# A minibinder on the strand edge of a putative HTH-type transcriptional regulator

The starting design is a 79-residue minibinder that lays its first helix and fifth strand against a putative HTH-type transcriptional regulator. All structures and binding outcomes here are predictions, with no affinity measurements behind them.

Target (possibly one domain of the protein): MAKIAVVRTNEQPEPKATKPTMDREGCIAFGKRLAEARENAGMSQSELSRMLAISRSAVGQWELGNTYPAVDNVRRIADAVRVSPEYLLFGISNSNPQRLVDSIPLIDRINGKEHVVTSVMLPKDFISRAGLTGLEKMRAVTVFNDGEIDGVRRGDIAIVNTEDKDISGKGRFVLDNHKQTSLGTAQAVPGTNNKRMQVTITGDTFELPVDKLPIVGRIVATLRLDQIYHH

Starting binder: SLLAALRDKYMRLRRIAKGFGMPYVRVTIEFDDGETYIFEGDEVELPDGRREPIPPPSPDATMPDRQFRVYIEPAPPRR

Predicted structure:
């Protein structure tokens, strides 16, 4: 196996060491790639540090470009944030300068906490033709139940704009449920100064105070792979 | 039976509200002629103000073709 490159250690210097230290520009580039990969995986610095069993400060220093992790740790870091070690080290990946896809975190909720399960990767041209913007605030959720709203079925992937909770007009939303994603339509009741809303879930229509229904965001698209069989 | 149909609706809505963190609710079903049924806990308040236990499920429970509105509000735990 290739020997581990020693970065910035001098405890037992070898004669004629040709192992270059990572320069400041390299550390900054690594830190930016790490921060981007961590955010794309939906992780905080604290979550990443716990997964790696290191201090949050160490992660923060790497991302700021003030320090560089030992090379033998880079694989663990890359695995944690779901990119290749080559990408973190060198910026070499499928990230051709003409990147052709965007990524939307697919989440679930466990005990009221959001967890990223995977990412939905879509061609940029497809996203543009669908009219989707503001992807950094978008999430994907799996639809677990049929019949919650028309046109959405169990197994679909719903694309959700988490910044759009506007109920002034009727909309389709993902609703916060402690065990599973719930879907429904909602609209503010006229004349209540947006304090009450009318909601329809699984064919049941009812009114309740706006502050009592946790809206995750507006559904802006759905994805479904329908297998078409011959014969 | 109307009351059995409203009871079924109350039970579904109570379950939905519990999932959103509202374990105790008052569900009001108001028809377009002003008749109002208020469900809370294990009781229903009829339009005349009387309170009765909610009825058991009935196989002939069907929501009427009348217009109505449904309101869900948080309620205190039983005293």
């Amino acid at each position: 196996m290739a020997k581990i490159a020693v970065v910035r250690t001098n405890e037992q210097p070898e004669p004629k060491a040709t192992k270059p230290t990572m320069d400041r520009e390299g550390c900054i580039a690594f830190g930016k790639r790490l921060a981007e990969a961590r955010e794309n995986a939906g992780m905080s610095q604290s979550e990443l540090s716990r997964m790696l069993a290191i201090s949050r400060s160490a992660v923060g220093q790497w991302e700021l470009g003030n320090t560089y992790p030992a090379v033998d740790n880079v694989r663990r870091i890359a695995d944690a944030v779901r990119v290749s070690p080559e990408y973190l080290l060198f910026g070499i990946s499928n990230s051709n300068p003409q990147r052709l896809v965007d990524s939307i975190p697919l989440i679930d909720r466990i005990n009221g906490k959001e967890h990223v399960v995977t990412s939905v990767m879509l061609p940029k041209d497809f996203i543009s033709r669908a009219g989707l913007t503001g992807l950094e605030k978008m999430r994907a959720v799996t639809v677990f139940n049929d019949g919650e709203i028309d046109g959405v079925r169990r197994g679909d992937i719903a694309i959700v704009n988490t910044e759009d909770k506007d109920i002034s007009g009727k909309g389709r939303f993902v609703l916060d449920n402690h065990k599973q994603t719930s879907l429904g339509t909602a609209q503010a009741v006229p004349g209540t100064n947006n304090k009450r809303m009318q909601v329809t879930i699984t064919g049941d229509t009812f009114e309740l105070p706006v502050d009592k229904l946790p809206i995750v965001g507006r559904i802006v698209a759905t994805l479904r792979l329908d297998q078409i069989y011959h014969h | 039976s109307l009351l059995a149909a409203l009871r079924d609706k109350y039970m579904r809505l109570r379950r939905i509200a519990k999932g959103f963190g509202m374990p105790y609710v008052r569900v009001t079903i108001e028809f377009d002629d002003g008749e109002t049924y208020i469900f809370e806990g294990d009781e229903v308040e009829l339009p005349d103000g009387r309170r009765e236990p909610i009825p058991p499920p009935s196989p002939d429970a069907t929501m009427p073709d009348r217009q109505f509105r449904v309101y869900i509000e948080p309620a205190p735990p039983r005293r």

The binder's Val70 and Ile72 form backbone hydrogen bonds with target Glu207 and rest against target Phe206. From the helix, Lys9 and Arg12 make salt bridges to target Asp204, while Phe20 lies in a largely hydrophobic patch. Each step is compared with the parent, the best design up to that point.

## The helix over Phe206

Step 1 is L13F, replacing a binder leucine that lies against target Asp204 and Phe206. The predicted effect is negative, and the parent stays. Phe13 keeps both partners and binder Ile16 also reaches Phe206, so the contacts do not explain the drop.

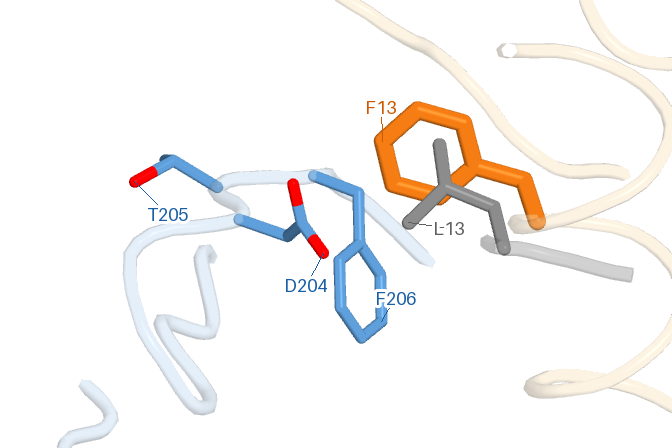
L13F near target Asp204, Thr205 and Phe206, with the old side chain gray, the new one orange and target residues blue. In every panel, a dashed line is a polar contact in that particular model; the text goes by what most predictions agree on, which may be fewer bonds.

Step 2, L13K, puts a positive charge in place of that same leucine. Predicted affinity is far lower, and the binder has no reliable pose. Although target Asp204 is close, covering the Phe206 ring probably calls for a nonpolar side chain.

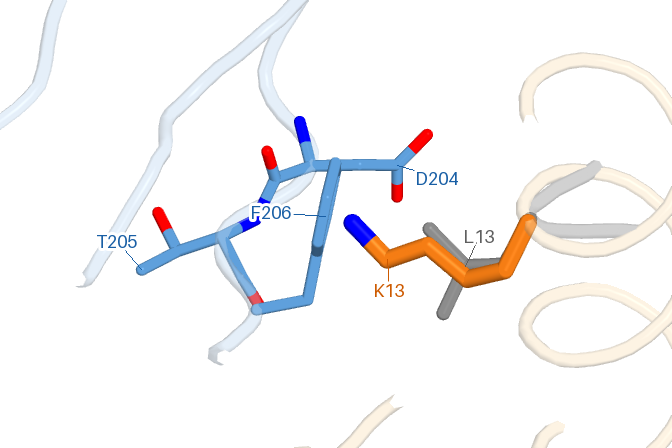
L13K laid onto the parent's pose, with target Asp204, Thr205 and Phe206.

## The strand near Arg196

Step 3 makes E73D at a binder glutamate with no persistent target contact. Predicted affinity is higher, and this becomes the parent. Asp73 forms a salt bridge with target Arg196. The charge is unchanged, so the shorter, less flexible side chain likely places its carboxylate better.

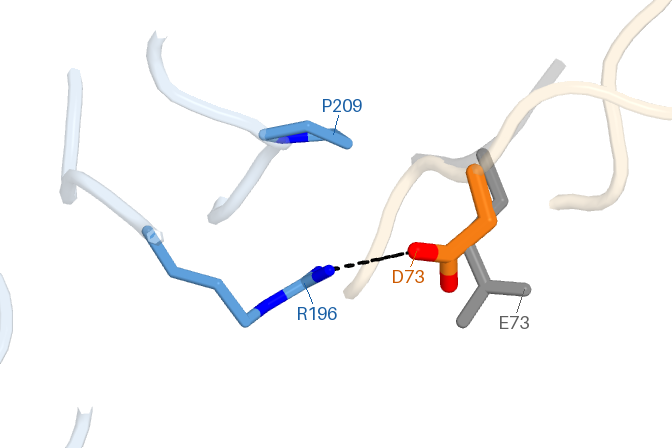
E73D with target Arg196 and Pro209.

## Along the helix face

In step 4, F20L replaces the binder ring that touches target Leu175, Asn177, Ile201 and Leu213. The predicted effect is strongly negative. Leu20 holds only Ile201 and Leu213, and a backbone hydrogen bond from binder Gly19 to target His178 disappears. Binder Ile16 gains contact with Asp204 and Phe206, but leucine seems too small to cover the original patch.

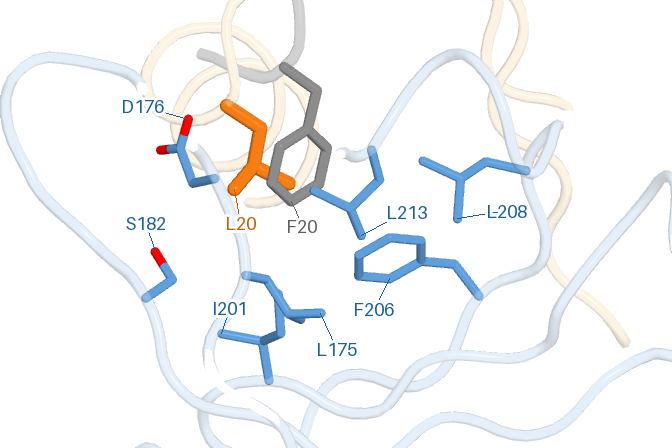
F20L among target Leu175, Asp176, Ser182, Ile201, Phe206, Leu208 and Leu213.

Step 5 tries K9L on the binder lysine paired with target Asp204. Predicted affinity falls sharply. Leu9 only grazes the aspartate, binder Phe20 picks up target Phe206, and the Gly19 backbone bond is lost. Leaving the carboxylate without this positive partner is the likely cost.

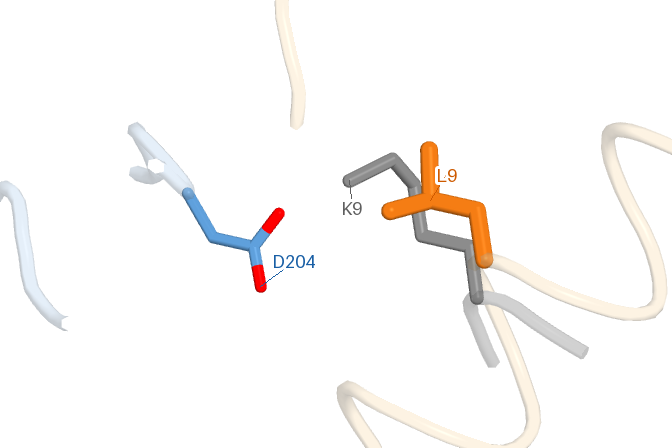
K9L beside target Asp204.

Step 6, K9Q, swaps the same salt-bridging lysine for a neutral polar residue. The result is a much lower predicted affinity. Gln9 hydrogen-bonds to Asp204, Phe20 and Gly19 change as in step 5, and binder Arg69 loses a salt bridge to target Glu207. Together, these replacements suggest that a hydrogen bond cannot stand in for charge at position 9.

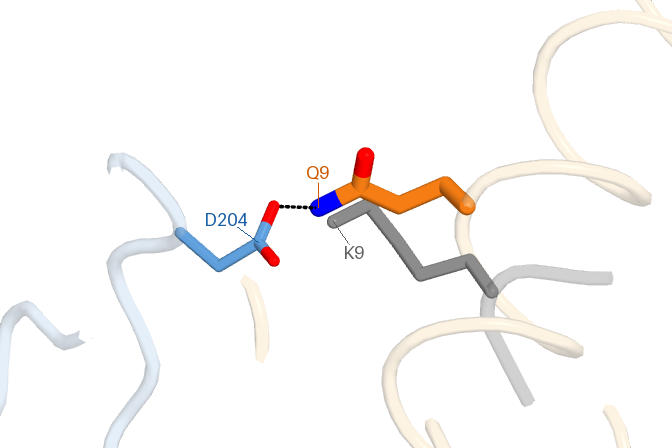
K9Q beside target Asp204.

Step 7 is R12H, at a binder arginine that both leans on target Asp204 and forms a salt bridge with it. Predicted affinity is essentially unchanged, so the parent is kept. His12 hydrogen-bonds to Asp204, which apparently suffices here. Phe20 again gains Phe206 and the Gly19 bond again breaks, so those changes alone are unlikely to explain the drops at position 9.

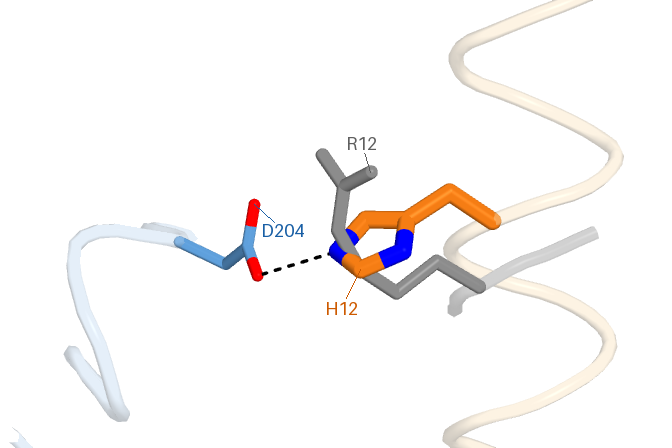
R12H beside target Asp204.

## The strand beside Glu207

Step 8, Y71L, replaces a binder tyrosine resting on target Glu207. The predicted effect is positive, and Leu71 joins Asp73 in the new parent. The leucine still contacts Glu207. Elsewhere, binder Phe20 trades target Ile201 for Phe206 and Leu208, and the Gly19 bond is lost. A smaller side chain may let the binder settle differently, though the contacts do not establish the cause.

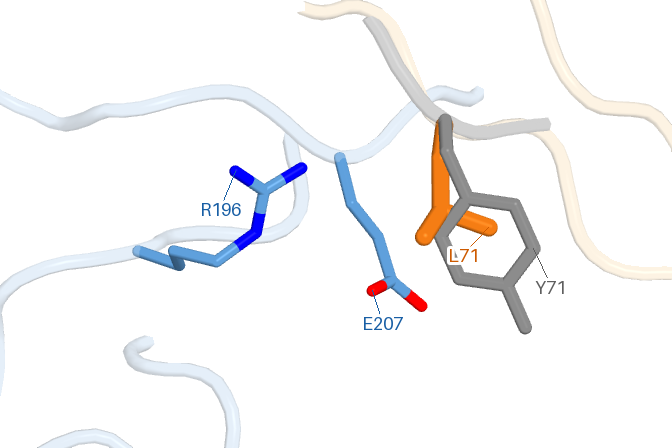
Y71L with target Arg196 and Glu207.

## The helix at Asp204 and Leu213

Step 9, R12A, trims away the binder arginine's salt bridge and packing with target Asp204. Predicted affinity is lower. Ala12 makes no lasting contact, and binder Leu13 also lets go of Asp204. Given the histidine result, position 12 seems to need a polar group that reaches the aspartate.

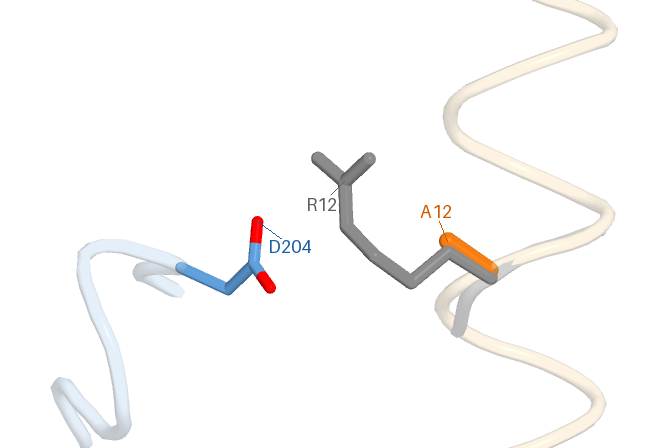
R12A beside target Asp204.

Step 10 makes F20S, where the binder ring now touches target Asn177, Phe206, Leu208 and Leu213. There is a large negative effect on predicted binding. Ser20 retains Asn177 and Leu213 and adds a backbone hydrogen bond to Asn177. The Gly19 bond returns too, while binder Arg12 stops packing against Asp204. The added hydrogen bonds apparently cannot repay the lost hydrophobic coverage.

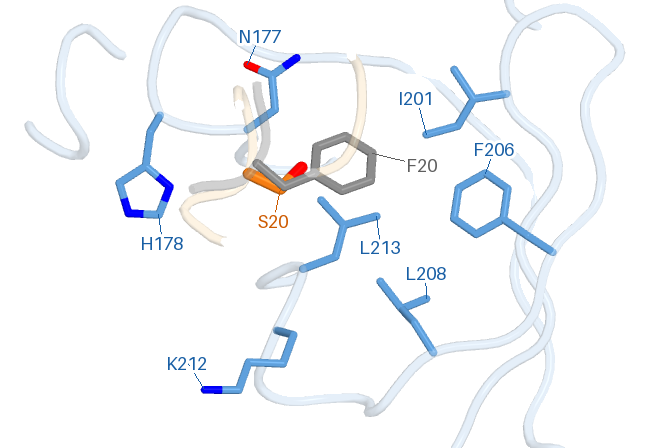
F20S among target Asn177, His178, Ile201, Phe206, Leu208, Lys212 and Leu213.

## The binder's loops

Step 11 is Y24E, at a binder loop tyrosine with no regular target partner. The predicted effect is neutral, and the replacement is not kept. Glu24 finds no partner either, so its charge is probably too remote to matter.

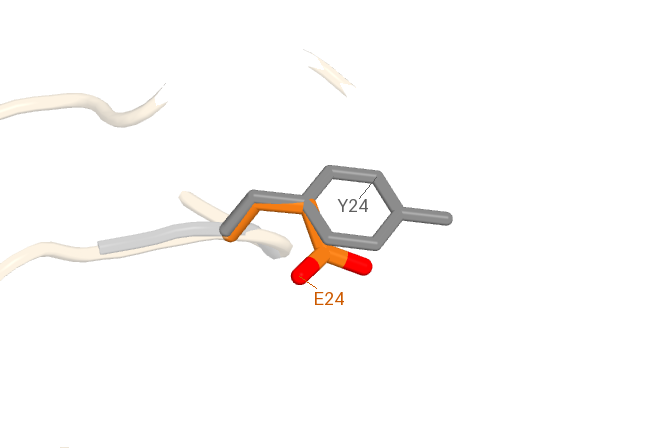
Y24E, with no target residue close enough to draw.

Step 12, A61S, changes another binder loop residue without a stable target contact. Predicted affinity stays about level and the parent stands. Ser61 also remains clear of the interface, which likely explains the tolerance.

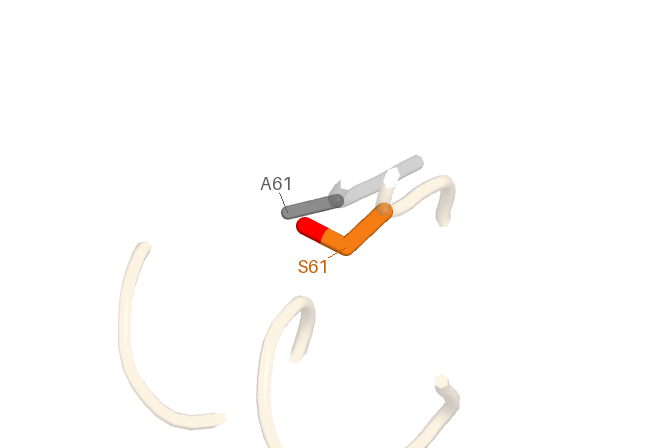
A61S, with no target residue close enough to draw.

## Where the helix and strand meet the target

Step 13, R69D, reverses the charge of the binder arginine paired with target Glu207. The effect on predicted affinity is negative. Asp69 has no consistent contact, although binder Phe20 regains target Ile201. The lost salt bridge is the likely cause, perhaps along with repulsion between the acids.

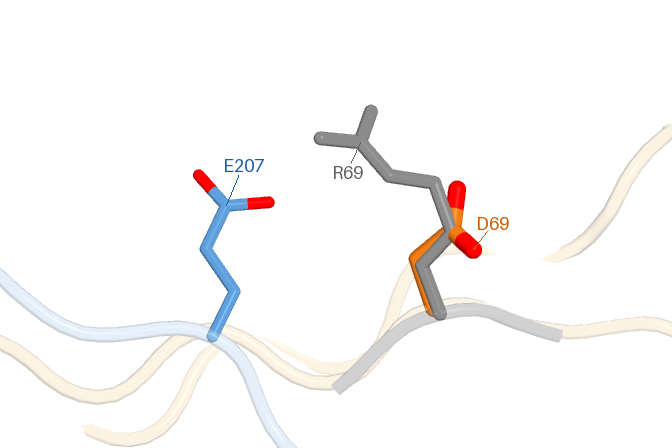
R69D beside target Glu207.

In step 14, G19S adds a side chain to a binder glycine that only brushes target Asn177, His178 and Lys179. Predicted affinity hardly moves, and glycine is retained. Ser19 skims the same loop just as lightly, apparently adding nothing useful.

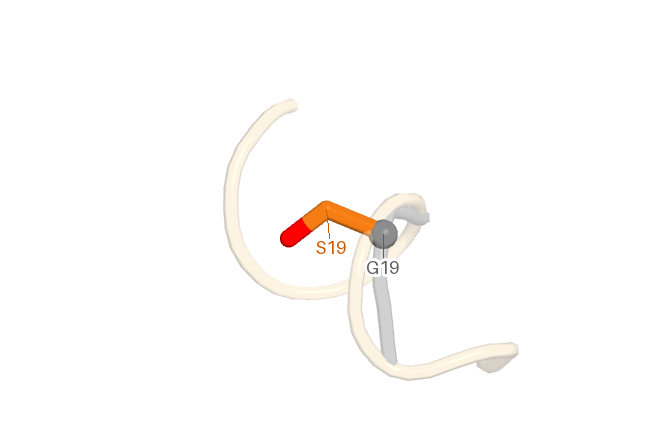
G19S, with no target residue close enough to draw.

Step 15 applies L13F to the current parent, whose Leu13 lies against target Asp204 and Phe206. Predicted affinity is higher, so Phe13 is carried forward. It keeps both partners and binder Ile16 gains Phe206, while Arg12 loses its packing on Asp204 and Phe20 leaves target Leu208.

This same replacement lowered predicted affinity in step 1, before E73D and Y71L. Those strand changes may seat the binder so that the larger ring fits, but their roles are not separated, and the similar local contacts do not explain the reversal.

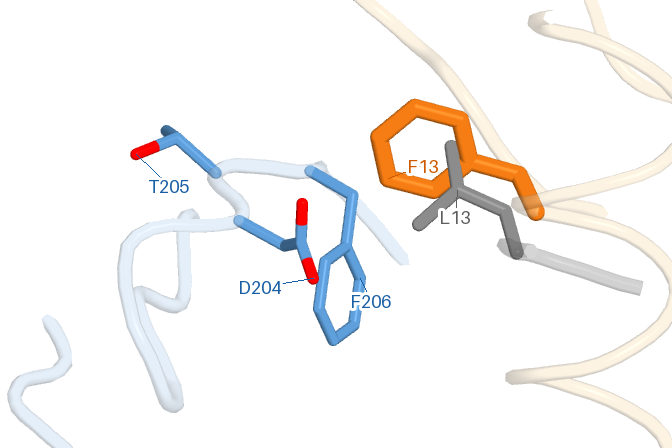
L13F in the parent carrying Asp73 and Leu71, with target Asp204, Thr205 and Phe206.

Step 16, V70N, replaces the binder valine that touches target Phe206 and shares a backbone hydrogen bond with Glu207. Predicted affinity is far lower. The binder takes a different pose, with Asn70 only glancing off target Leu106 and Thr118. Asparagine is polar and favors strands less than valine does, so it probably undermines both the packing and the strand pairing.

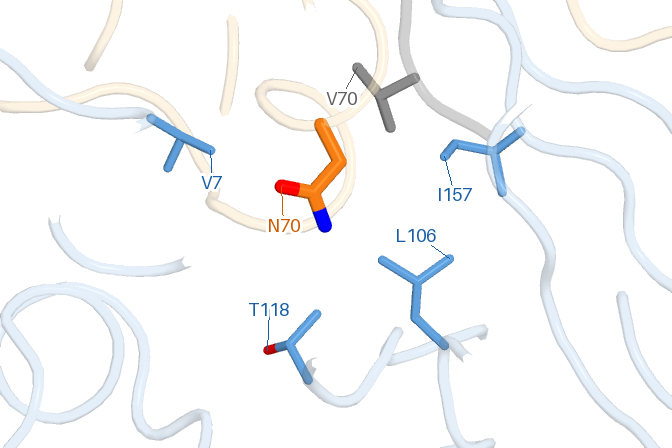
V70N with the parent laid onto the new pose, near target Val7, Leu106, Thr118 and Ile157.

Step 17 is D73E, lengthening the binder aspartate that forms a salt bridge with target Arg196. The predicted effect is strongly negative, and the parent stays. Glu73 makes only marginal contact with the arginine. As in step 3, side-chain geometry appears to matter even when the charge is the same.

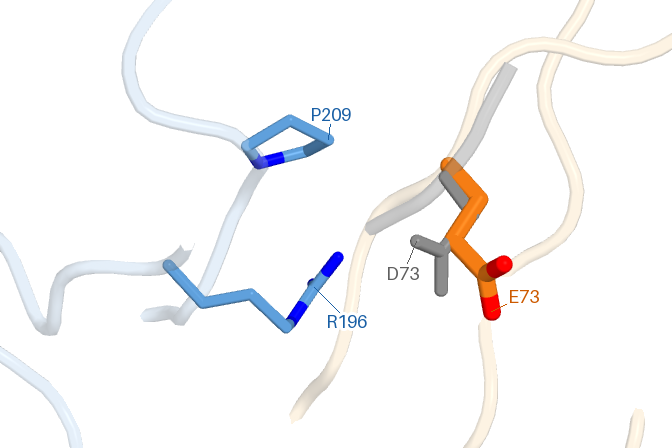
D73E with target Arg196 and Pro209.

## What the target favors

The best design is the one from step 15, carrying L13F, Y71L and E73D. Its predicted affinity is far higher than the starting design's, and its interface is modelled with confidence.

Final binder: SLLAALRDKYMRFRRIAKGFGMPYVRVTIEFDDGETYIFEGDEVELPDGRREPIPPPSPDATMPDRQFRVLIDPAPPRR

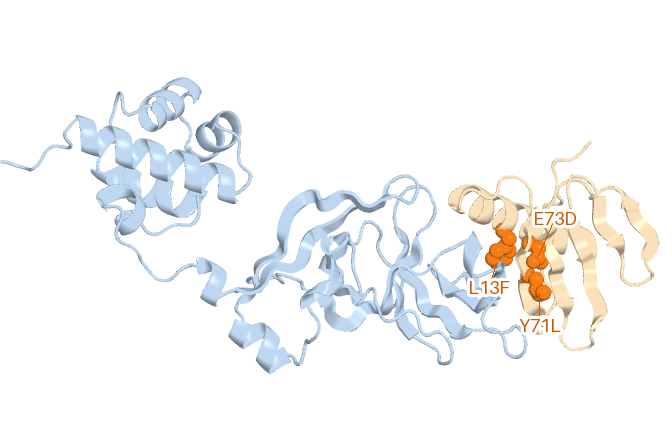
The final complex, with the target pale blue, the binder pale orange and side chains that differ from the start as orange spheres.

The predictions favor a binder strand paired with the backbone of target Glu207, and nonpolar cover for target Phe206 from binder Phe13, Ile16, Phe20, Val70 and Ile72. Position 20 does best with its large aromatic ring. Leucine is preferred over tyrosine at 71, and phenylalanine at 13 helps only in the design with the revised strand.

Around this core, the favored binder residues are Asp73 for target Arg196, Arg69 for Glu207, and arginine or histidine at 12 for Asp204. Lys9 is worth keeping because both replacements cost much predicted affinity, although it is not among the final model's steady contacts. The replacements tried at 19, 24 and 61 make little difference.

The predictions argue against lysine at 13, asparagine at 70, smaller side chains at 20, neutral residues at 9, alanine at 12, an acid at 69 and the longer acid at 73.